User: The target is a bacterial GST N-terminal domain-containing protein.

Target sequence: MKLELFYYDACPFCQLVLGVIDELNIAVDYCNIQESMEHLNRLTSDTGRRTVPCLYIDNKPMFESSDIVDWLKENQSKLQKKA

Starting antibody Fv: VH: EVQLQQSGPDLVKPGASVKISCKTSGYISTYDDMHWVKQSHGKSLEWIGGIDTILNTTSYNQKFKDKATMTVDKSSSTGYMELRSLTSEDSAVYYCTREIWKDGDDDQRRYWGQGTLVTVSS VL: DIQMTQTTSSLSASLGDRVTITCSASQGVFDFLNWYQQKPDGTVKLLIYYMDELASGVPSRFSGSGSGTDYSLTISNLEPEDIATYYCQQYHGYLWTFGGGTKLEIK

Computed backbone of the complex, before any changes:
């Protein structure tokens, strides 16, 4: 599974998701929309919104920090871990 | 209806401290912050700092790091900002401002208090 | 720190006019930019967030535009209630910066 998290650092709901990713040691590509216009443009082009956090799961966006956290916890055994 | 009610105006002596309150009523959100803004008479808005109330993270404008202390009491939905070692340069209107929205909602709701006038006697 | 500059401090216009207020950032802010209105009585409200998103309850005659470092607020069909000072504000990262403000007066 390819996981990409769209976020920015000052976003508190993003930090909740980032904390879970770190706790579970899940391998995720980090797409900071305040550091890359390419990532910002992709999020807006795909979804019509600038809403974060947004987790792309095999290129399919999932919104809502609570849903993202639940999905990560439910699926952690299937997900690639960091080194 | 969301309202931010700030404490009333203060006339204070140089060297003293003042603590301004900002109480939120009329709405409960899944996200909120609280930021404080200074405006000296006839001048622009100047950011002092902010608190994220979910992660309890604070950020200060470096200019105010040694002047202001911000706190939040979640149980009373009230934020506070204390200004210490007051001088005439601290005479200003101080605003609180708070963003309220649901997780994943891109409709931004930002509210401002009515302002609190602080006058430091010269 | 990211500096926000509003080079026009005061602007005069007639009722019904189209008015554009500009704001420049010292570096890119990735469209993380708000516009606020401050009425003469001191009341402050959000007009535009995320560069071009209209805040709830704000008349559609207000609009935002721009990219990179250069941003604008446009008021079409100027009305008497639009007498105010307008501020841009960036929120790129953890720190906020306001522009110096543009006071709008009606002839």

All structures and outcomes here are computed predictions, not experimental measurements.

The first candidate is L:Y94S, numbering each chain sequentially and leaving target residues unprefixed. L:Tyr94 rests against Asp9 and Ala10 and hydrogen-bonds to the Asp9 backbone. What happens?

Expert: It scores below the starting design. No reliable pose emerges, so its contacts are unknown, but serine is probably too short to replace the ring and its distant hydroxyl.

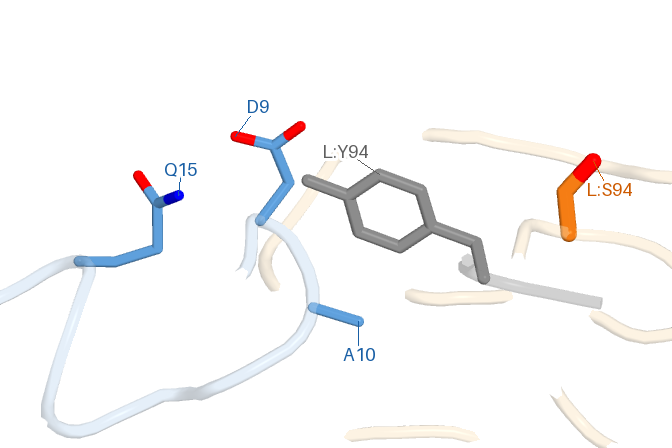
L:Y94S near Asp9, Ala10 and Gln15, with the old side chain gray, the new one orange and target residues blue. In every panel, a dashed line is a polar contact in that particular model; a bond that most other predictions lack is treated as absent in the text.

User: What about H:D52M, H:I54L and H:W101F together? H:Asp52 touches Pro12, H:Ile54 meets Pro12, Phe13 and Leu16, and H:Trp101 grazes Phe13.

Expert: This candidate outperforms the start in silico and becomes the working design. H:Met52 contacts Ala10, Pro12 and Gln15, H:Leu54 touches Leu16, and H:Phe101 covers Pro12 and Phe13. Target Arg50 gains contact with H:Asp106 but loses its salt bridge to L:Asp52. Better nonpolar coverage of this largely hydrophobic helix probably helps, though no single substitution can be credited.

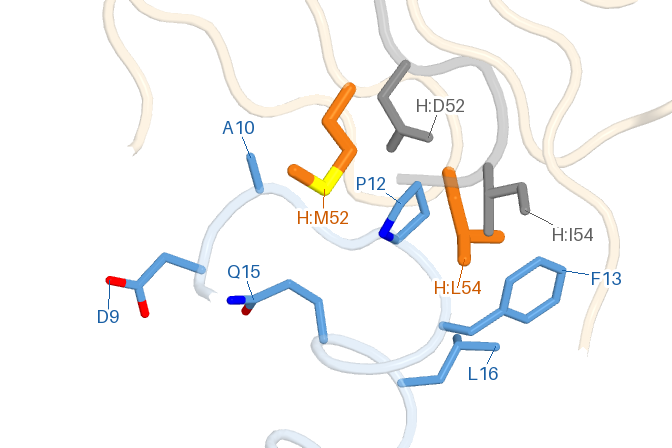
H:D52M and H:I54L beside Ala10, Pro12, Phe13, Gln15 and Leu16.

User: H:Arg110 has no stable target contact. What does H:R110I do?

Expert: It is predicted to boost binding and joins the working design. The isoleucine makes no stable contact either. H:Tyr31 gains Pro12 and H:Leu54 gains Gln15, while H:Met52 loses Pro12. The effect may be indirect, through the shape of CDR-H3.

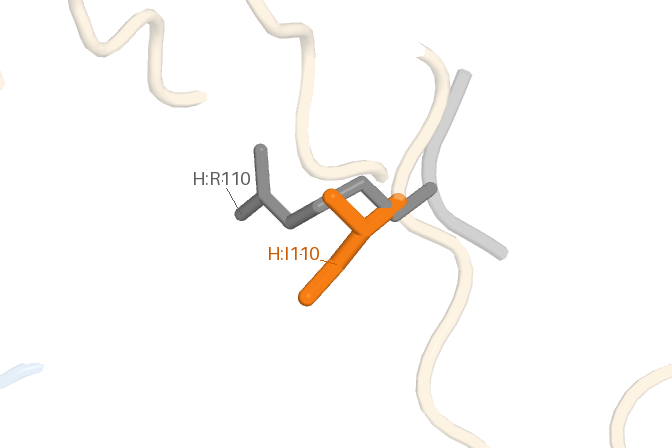
H:R110I, with no target residue close enough to draw.

User: Next come H:D103K, L:Y50Q and L:H92S. H:Asp103 touches Phe13, Glu64 and Ser65, and hydrogen-bonds to the Ser65 side chain and the Ser65 and Ser66 backbones. L:Tyr50 contacts Arg50, and L:His92 contacts Gln34.

Expert: The combination scores far below the working design. H:Lys103 keeps only Phe13, and H:Gly104 and H:Asp106 lose hydrogen bonds to Arg49 and Arg50. L:Gln50 adds a backbone hydrogen bond to Arg50, while L:Ser92 hardly reaches Gln34. Lysine removes the like-charge pairing with Glu64, but the lost hydrogen bonds plausibly matter more.

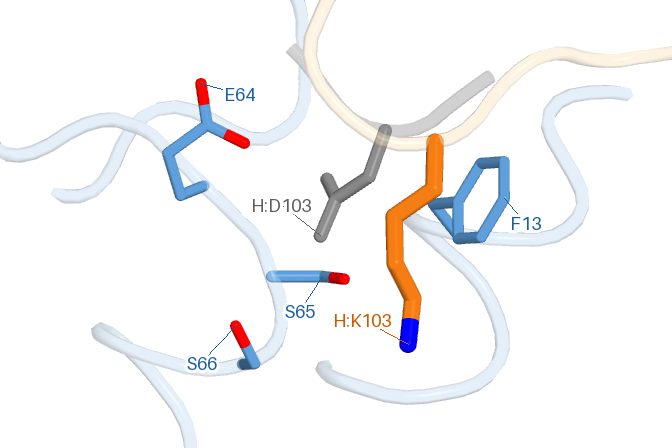
H:D103K beside Phe13, Glu64, Ser65 and Ser66.

User: And H:L54N, H:D103Y and L:Y50N? H:Leu54 now touches Pro12 and Gln15, H:Asp103 bonds to the two serines, and L:Tyr50 leans on Arg50.

Expert: This set underperforms in silico. H:Asn54 retains only Pro12, H:Tyr103 retains only Phe13, and L:Asn50 just brushes Arg50. The L:Asp52 salt bridge returns, but H:Asp106 loses its hydrogen bonds to Arg50. Both thinner packing and lost polar contacts could contribute.

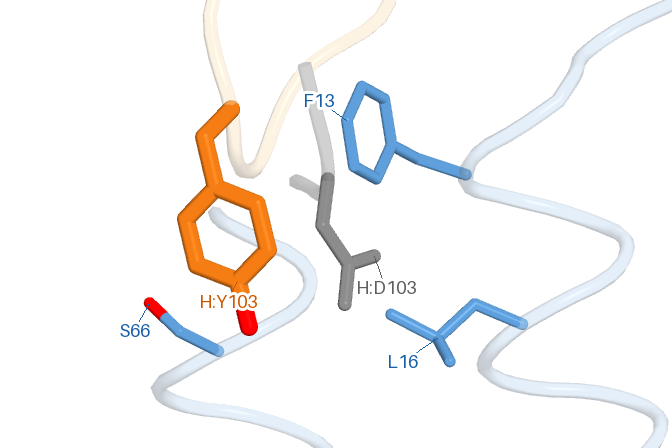
H:D103Y near Phe13, Leu16 and Ser66, with the old binder laid onto the new pose.

User: How does L:H92N fare alone, given that the histidine lies against Gln34?

Expert: It scores about level, so histidine stays. Asparagine only skims Gln34, and the H:Gly104 bond to Arg49 and H:Leu54 contact with Gln15 disappear. None of these contacts seems decisive.

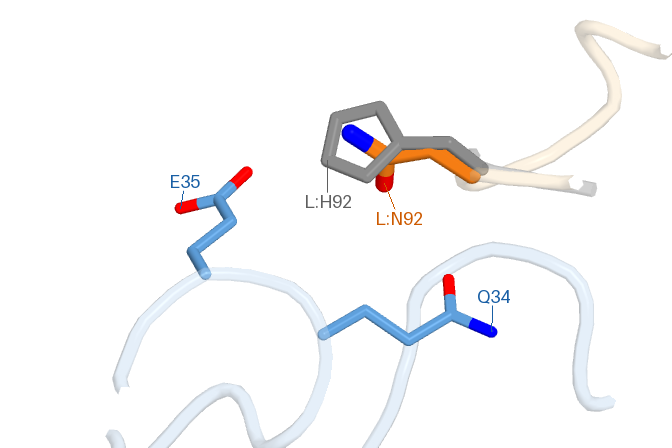
L:H92N beside Gln34 and Glu35.

User: Consider H:Y31W, H:D103Y and L:G93H. H:Tyr31 covers Pro12 and Phe13, H:Asp103 holds the serines, and the L:Gly93 backbone hydrogen-bonds to Gln34.

Expert: Together they are predicted to diminish binding sharply. There is no dependable pose to interpret. All three add bulk, so crowding is possible, as is loss of the aspartate's hydrogen bonds.

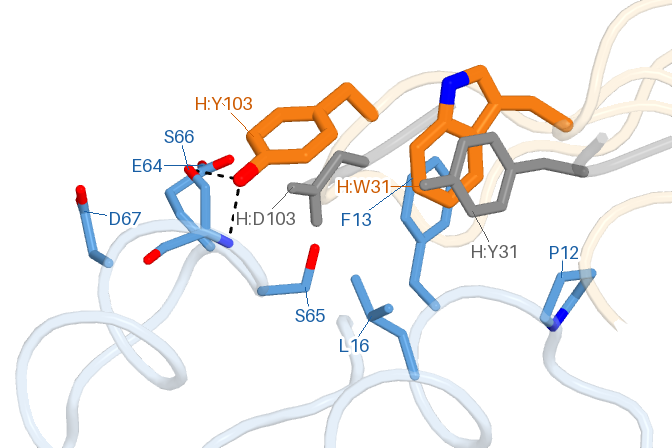
H:D103Y and H:Y31W near Pro12, Phe13, Glu64, Ser65 and Ser66.

User: L:Phe30 lies along Gln34, Glu35, Ser36 and Met37. What follows from L:F30I?

Expert: Predicted binding is essentially unchanged, and phenylalanine is retained. Isoleucine keeps all those contacts except Gln34, suggesting that a smaller hydrophobic side chain can serve here.

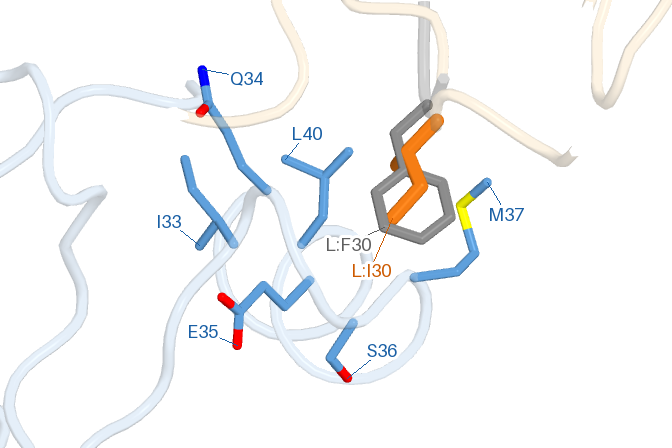
L:F30I beside Gln34, Glu35, Ser36 and Met37.

User: What about L:Y49L, at a framework position that only grazes Arg50?

Expert: It roughly ties with the working design and is not carried forward. Leucine is equally marginal against Arg50, so this position probably contributes little directly.

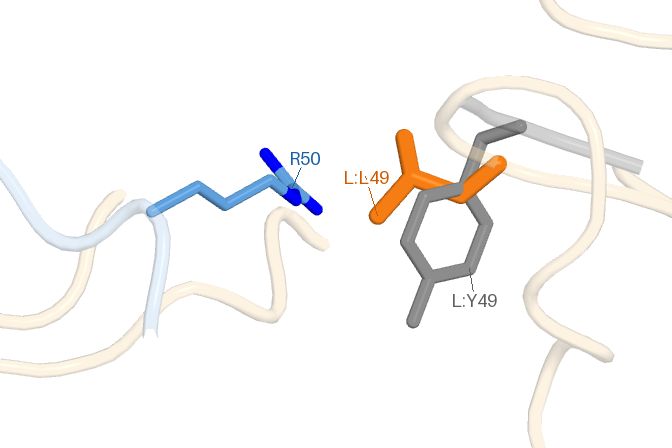
L:Y49L near Arg50.

User: Another candidate combines H:D33P, H:F101I and L:Y91K. H:Asp33 brushes Ala10 and Pro12, H:Phe101 sits on Pro12 and Phe13, and L:Tyr91 lightly touches Gln34.

Expert: It scores below the working design. H:Pro33 has no lasting contact, H:Ile101 keeps both partners, and the L:Lys91 backbone bonds to Gln34. Elsewhere, H:Met52 and H:Leu54 lose Gln15. Proline may distort its loop, or the missing rings may matter, but these effects cannot be separated.

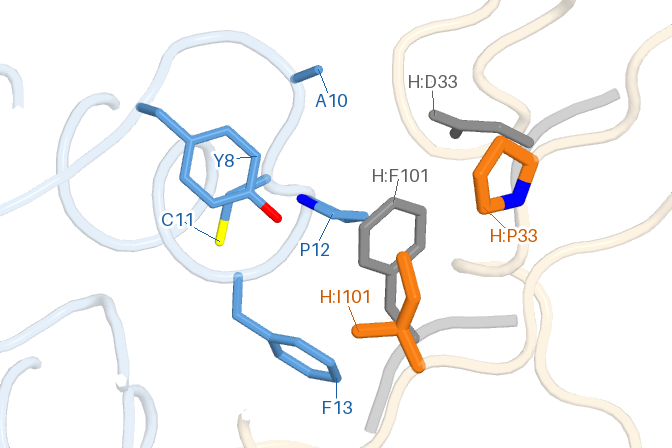
H:F101I and H:D33P near Ala10, Pro12 and Phe13.

User: How about H:G104A, H:D106F and L:F32Y? The H:Gly104 backbone bonds to Arg49, H:Asp106 hydrogen-bonds with Arg50 and Thr51, and L:Phe32 touches Ile33 and Gln34.

Expert: This candidate underperforms in silico by a wide margin. H:Ala104 touches Glu64 instead of Arg49, and H:Phe106 rests on Arg50 without hydrogen bonds. L:Tyr32 gains a bond to the Ile33 backbone. The likeliest cost is the lost polar network along the target's Arg49 to Thr51 loop, which a phenyl ring cannot supply.

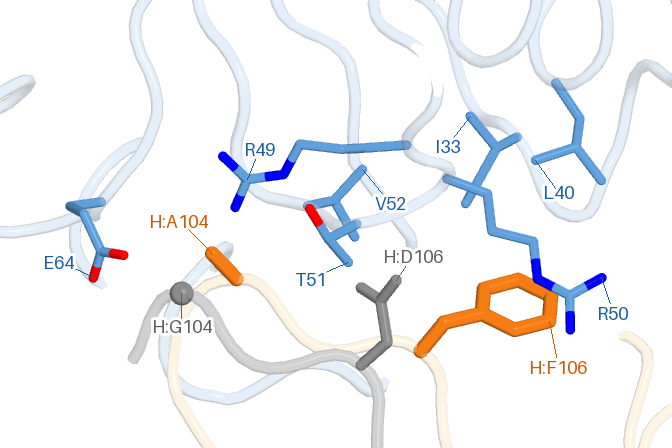
H:D106F and H:G104A near Arg49, Arg50, Thr51 and Glu64.

User: H:Asp32 makes no consistent target contact. Does H:D32S matter?

Expert: It scores about the same, so aspartate remains. Serine also has no consistent contact, and the small rearrangements elsewhere appear neutral overall.

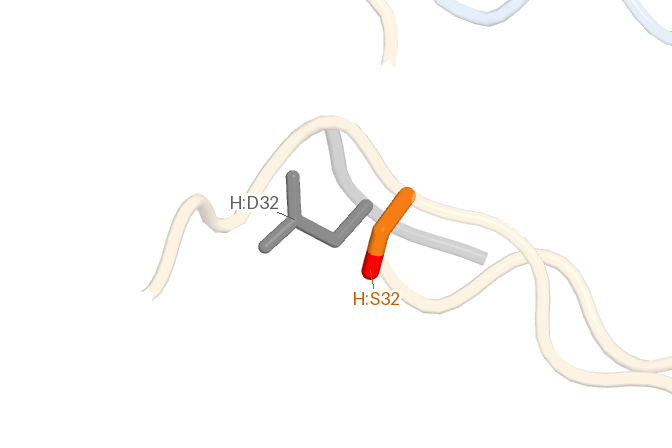
H:D32S, with no target residue within drawing range.

User: Its neighbor H:Asp33 only skims Ala10 and Pro12. What does H:D33I do?

Expert: It scores above the working design and is adopted. Isoleucine settles against Pro12, while H:Met52 regains Pro12 and H:Leu54 regains Leu16. Replacing a charge with a branched hydrocarbon probably completes the nonpolar cluster, where the earlier proline made no lasting contact.

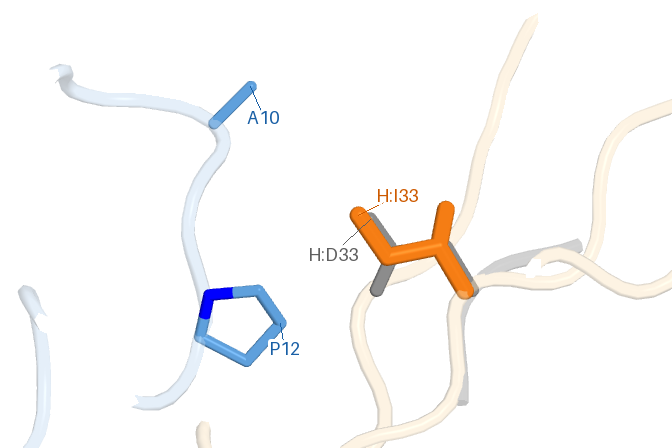
H:D33I beside Ala10 and Pro12.

User: In this working design, the L:Tyr91 backbone hydrogen-bonds to Gln34. What about L:Y91D?

Expert: The substitution is predicted to diminish binding. The backbone bond survives, so the contacts do not explain the result. The ring may support neighboring loops, which would also fit the earlier candidate containing lysine here.

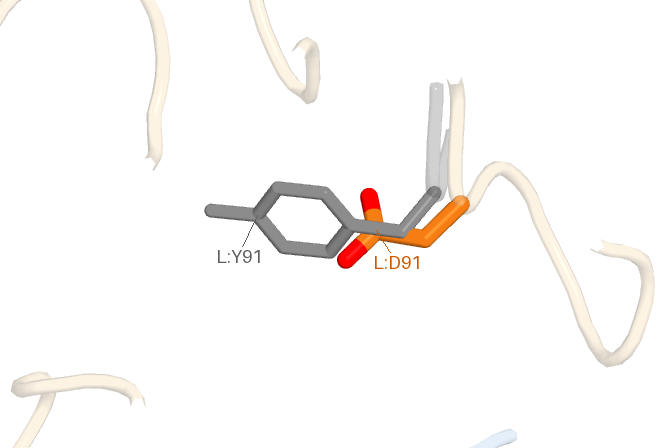
L:Y91D, with no target residue near enough to show.

User: And H:Y31R, where tyrosine lies against Pro12 and Phe13?

Expert: Arginine underperforms tyrosine in silico. It touches the same pair, but H:Met52 loses Ala10 and H:Leu54 loses Gln15. A flexible, charged side chain probably suits this nonpolar patch less well.

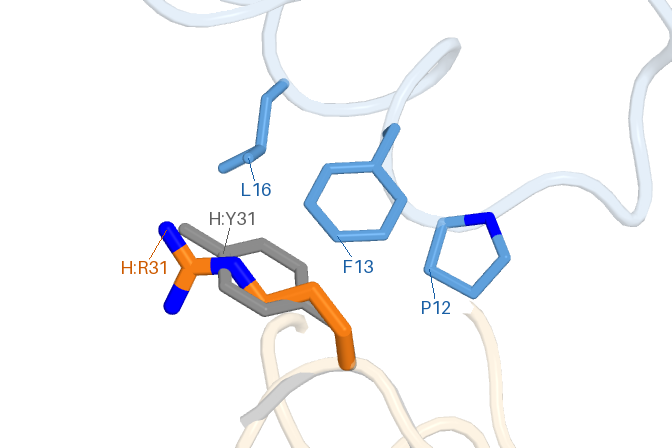
H:Y31R beside Pro12, Phe13 and Leu16.

User: Which design comes out best overall?

Expert: The one carrying H:D33I, H:D52M, H:I54L, H:W101F and H:R110I, with the light chain unchanged. It scores far above the start, and its interface is predicted with confidence.

Final sequence: VH: EVQLQQSGPDLVKPGASVKISCKTSGYISTYDIMHWVKQSHGKSLEWIGGIMTLLNTTSYNQKFKDKATMTVDKSSSTGYMELRSLTSEDSAVYYCTREIFKDGDDDQRIYWGQGTLVTVSS VL: DIQMTQTTSSLSASLGDRVTITCSASQGVFDFLNWYQQKPDGTVKLLIYYMDELASGVPSRFSGSGSGTDYSLTISNLEPEDIATYYCQQYHGYLWTFGGGTKLEIK

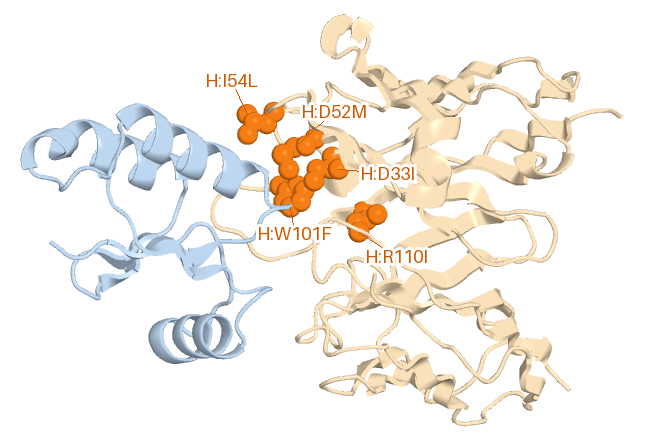
The final complex, with the target pale blue, the binder pale orange and substituted side chains as orange spheres.

User: What does this target want from a binder?

Expert: The predictions favor hydrophobic coverage around Pro12, Phe13 and Leu16, supplied by H:Tyr31, H:Ile33, H:Met52, H:Leu54 and H:Phe101. Without touching the target steadily, isoleucine is also preferred to arginine at H:110.

They favor small polar partners next to that patch: H:Asp103 for Ser65 and Ser66, the H:Gly104 backbone for Arg49, and H:Asp106 for Arg50 and Thr51. Every candidate replacing either aspartate with something larger scores lower, although each includes other substitutions.

In the light chain, L:Phe30, L:Phe32 and residues L:91 to L:93 surround Gln34, while L:Tyr50 and the acidic L:Glu53 engage Arg50. Isoleucine at L:30, leucine at L:49 and asparagine at L:92 are tolerated. The predictions argue against charged residues at H:31, H:33 or L:91, against shrinking L:Tyr94 to serine, and against trading the CDR-H3 hydrogen bonds for bulk.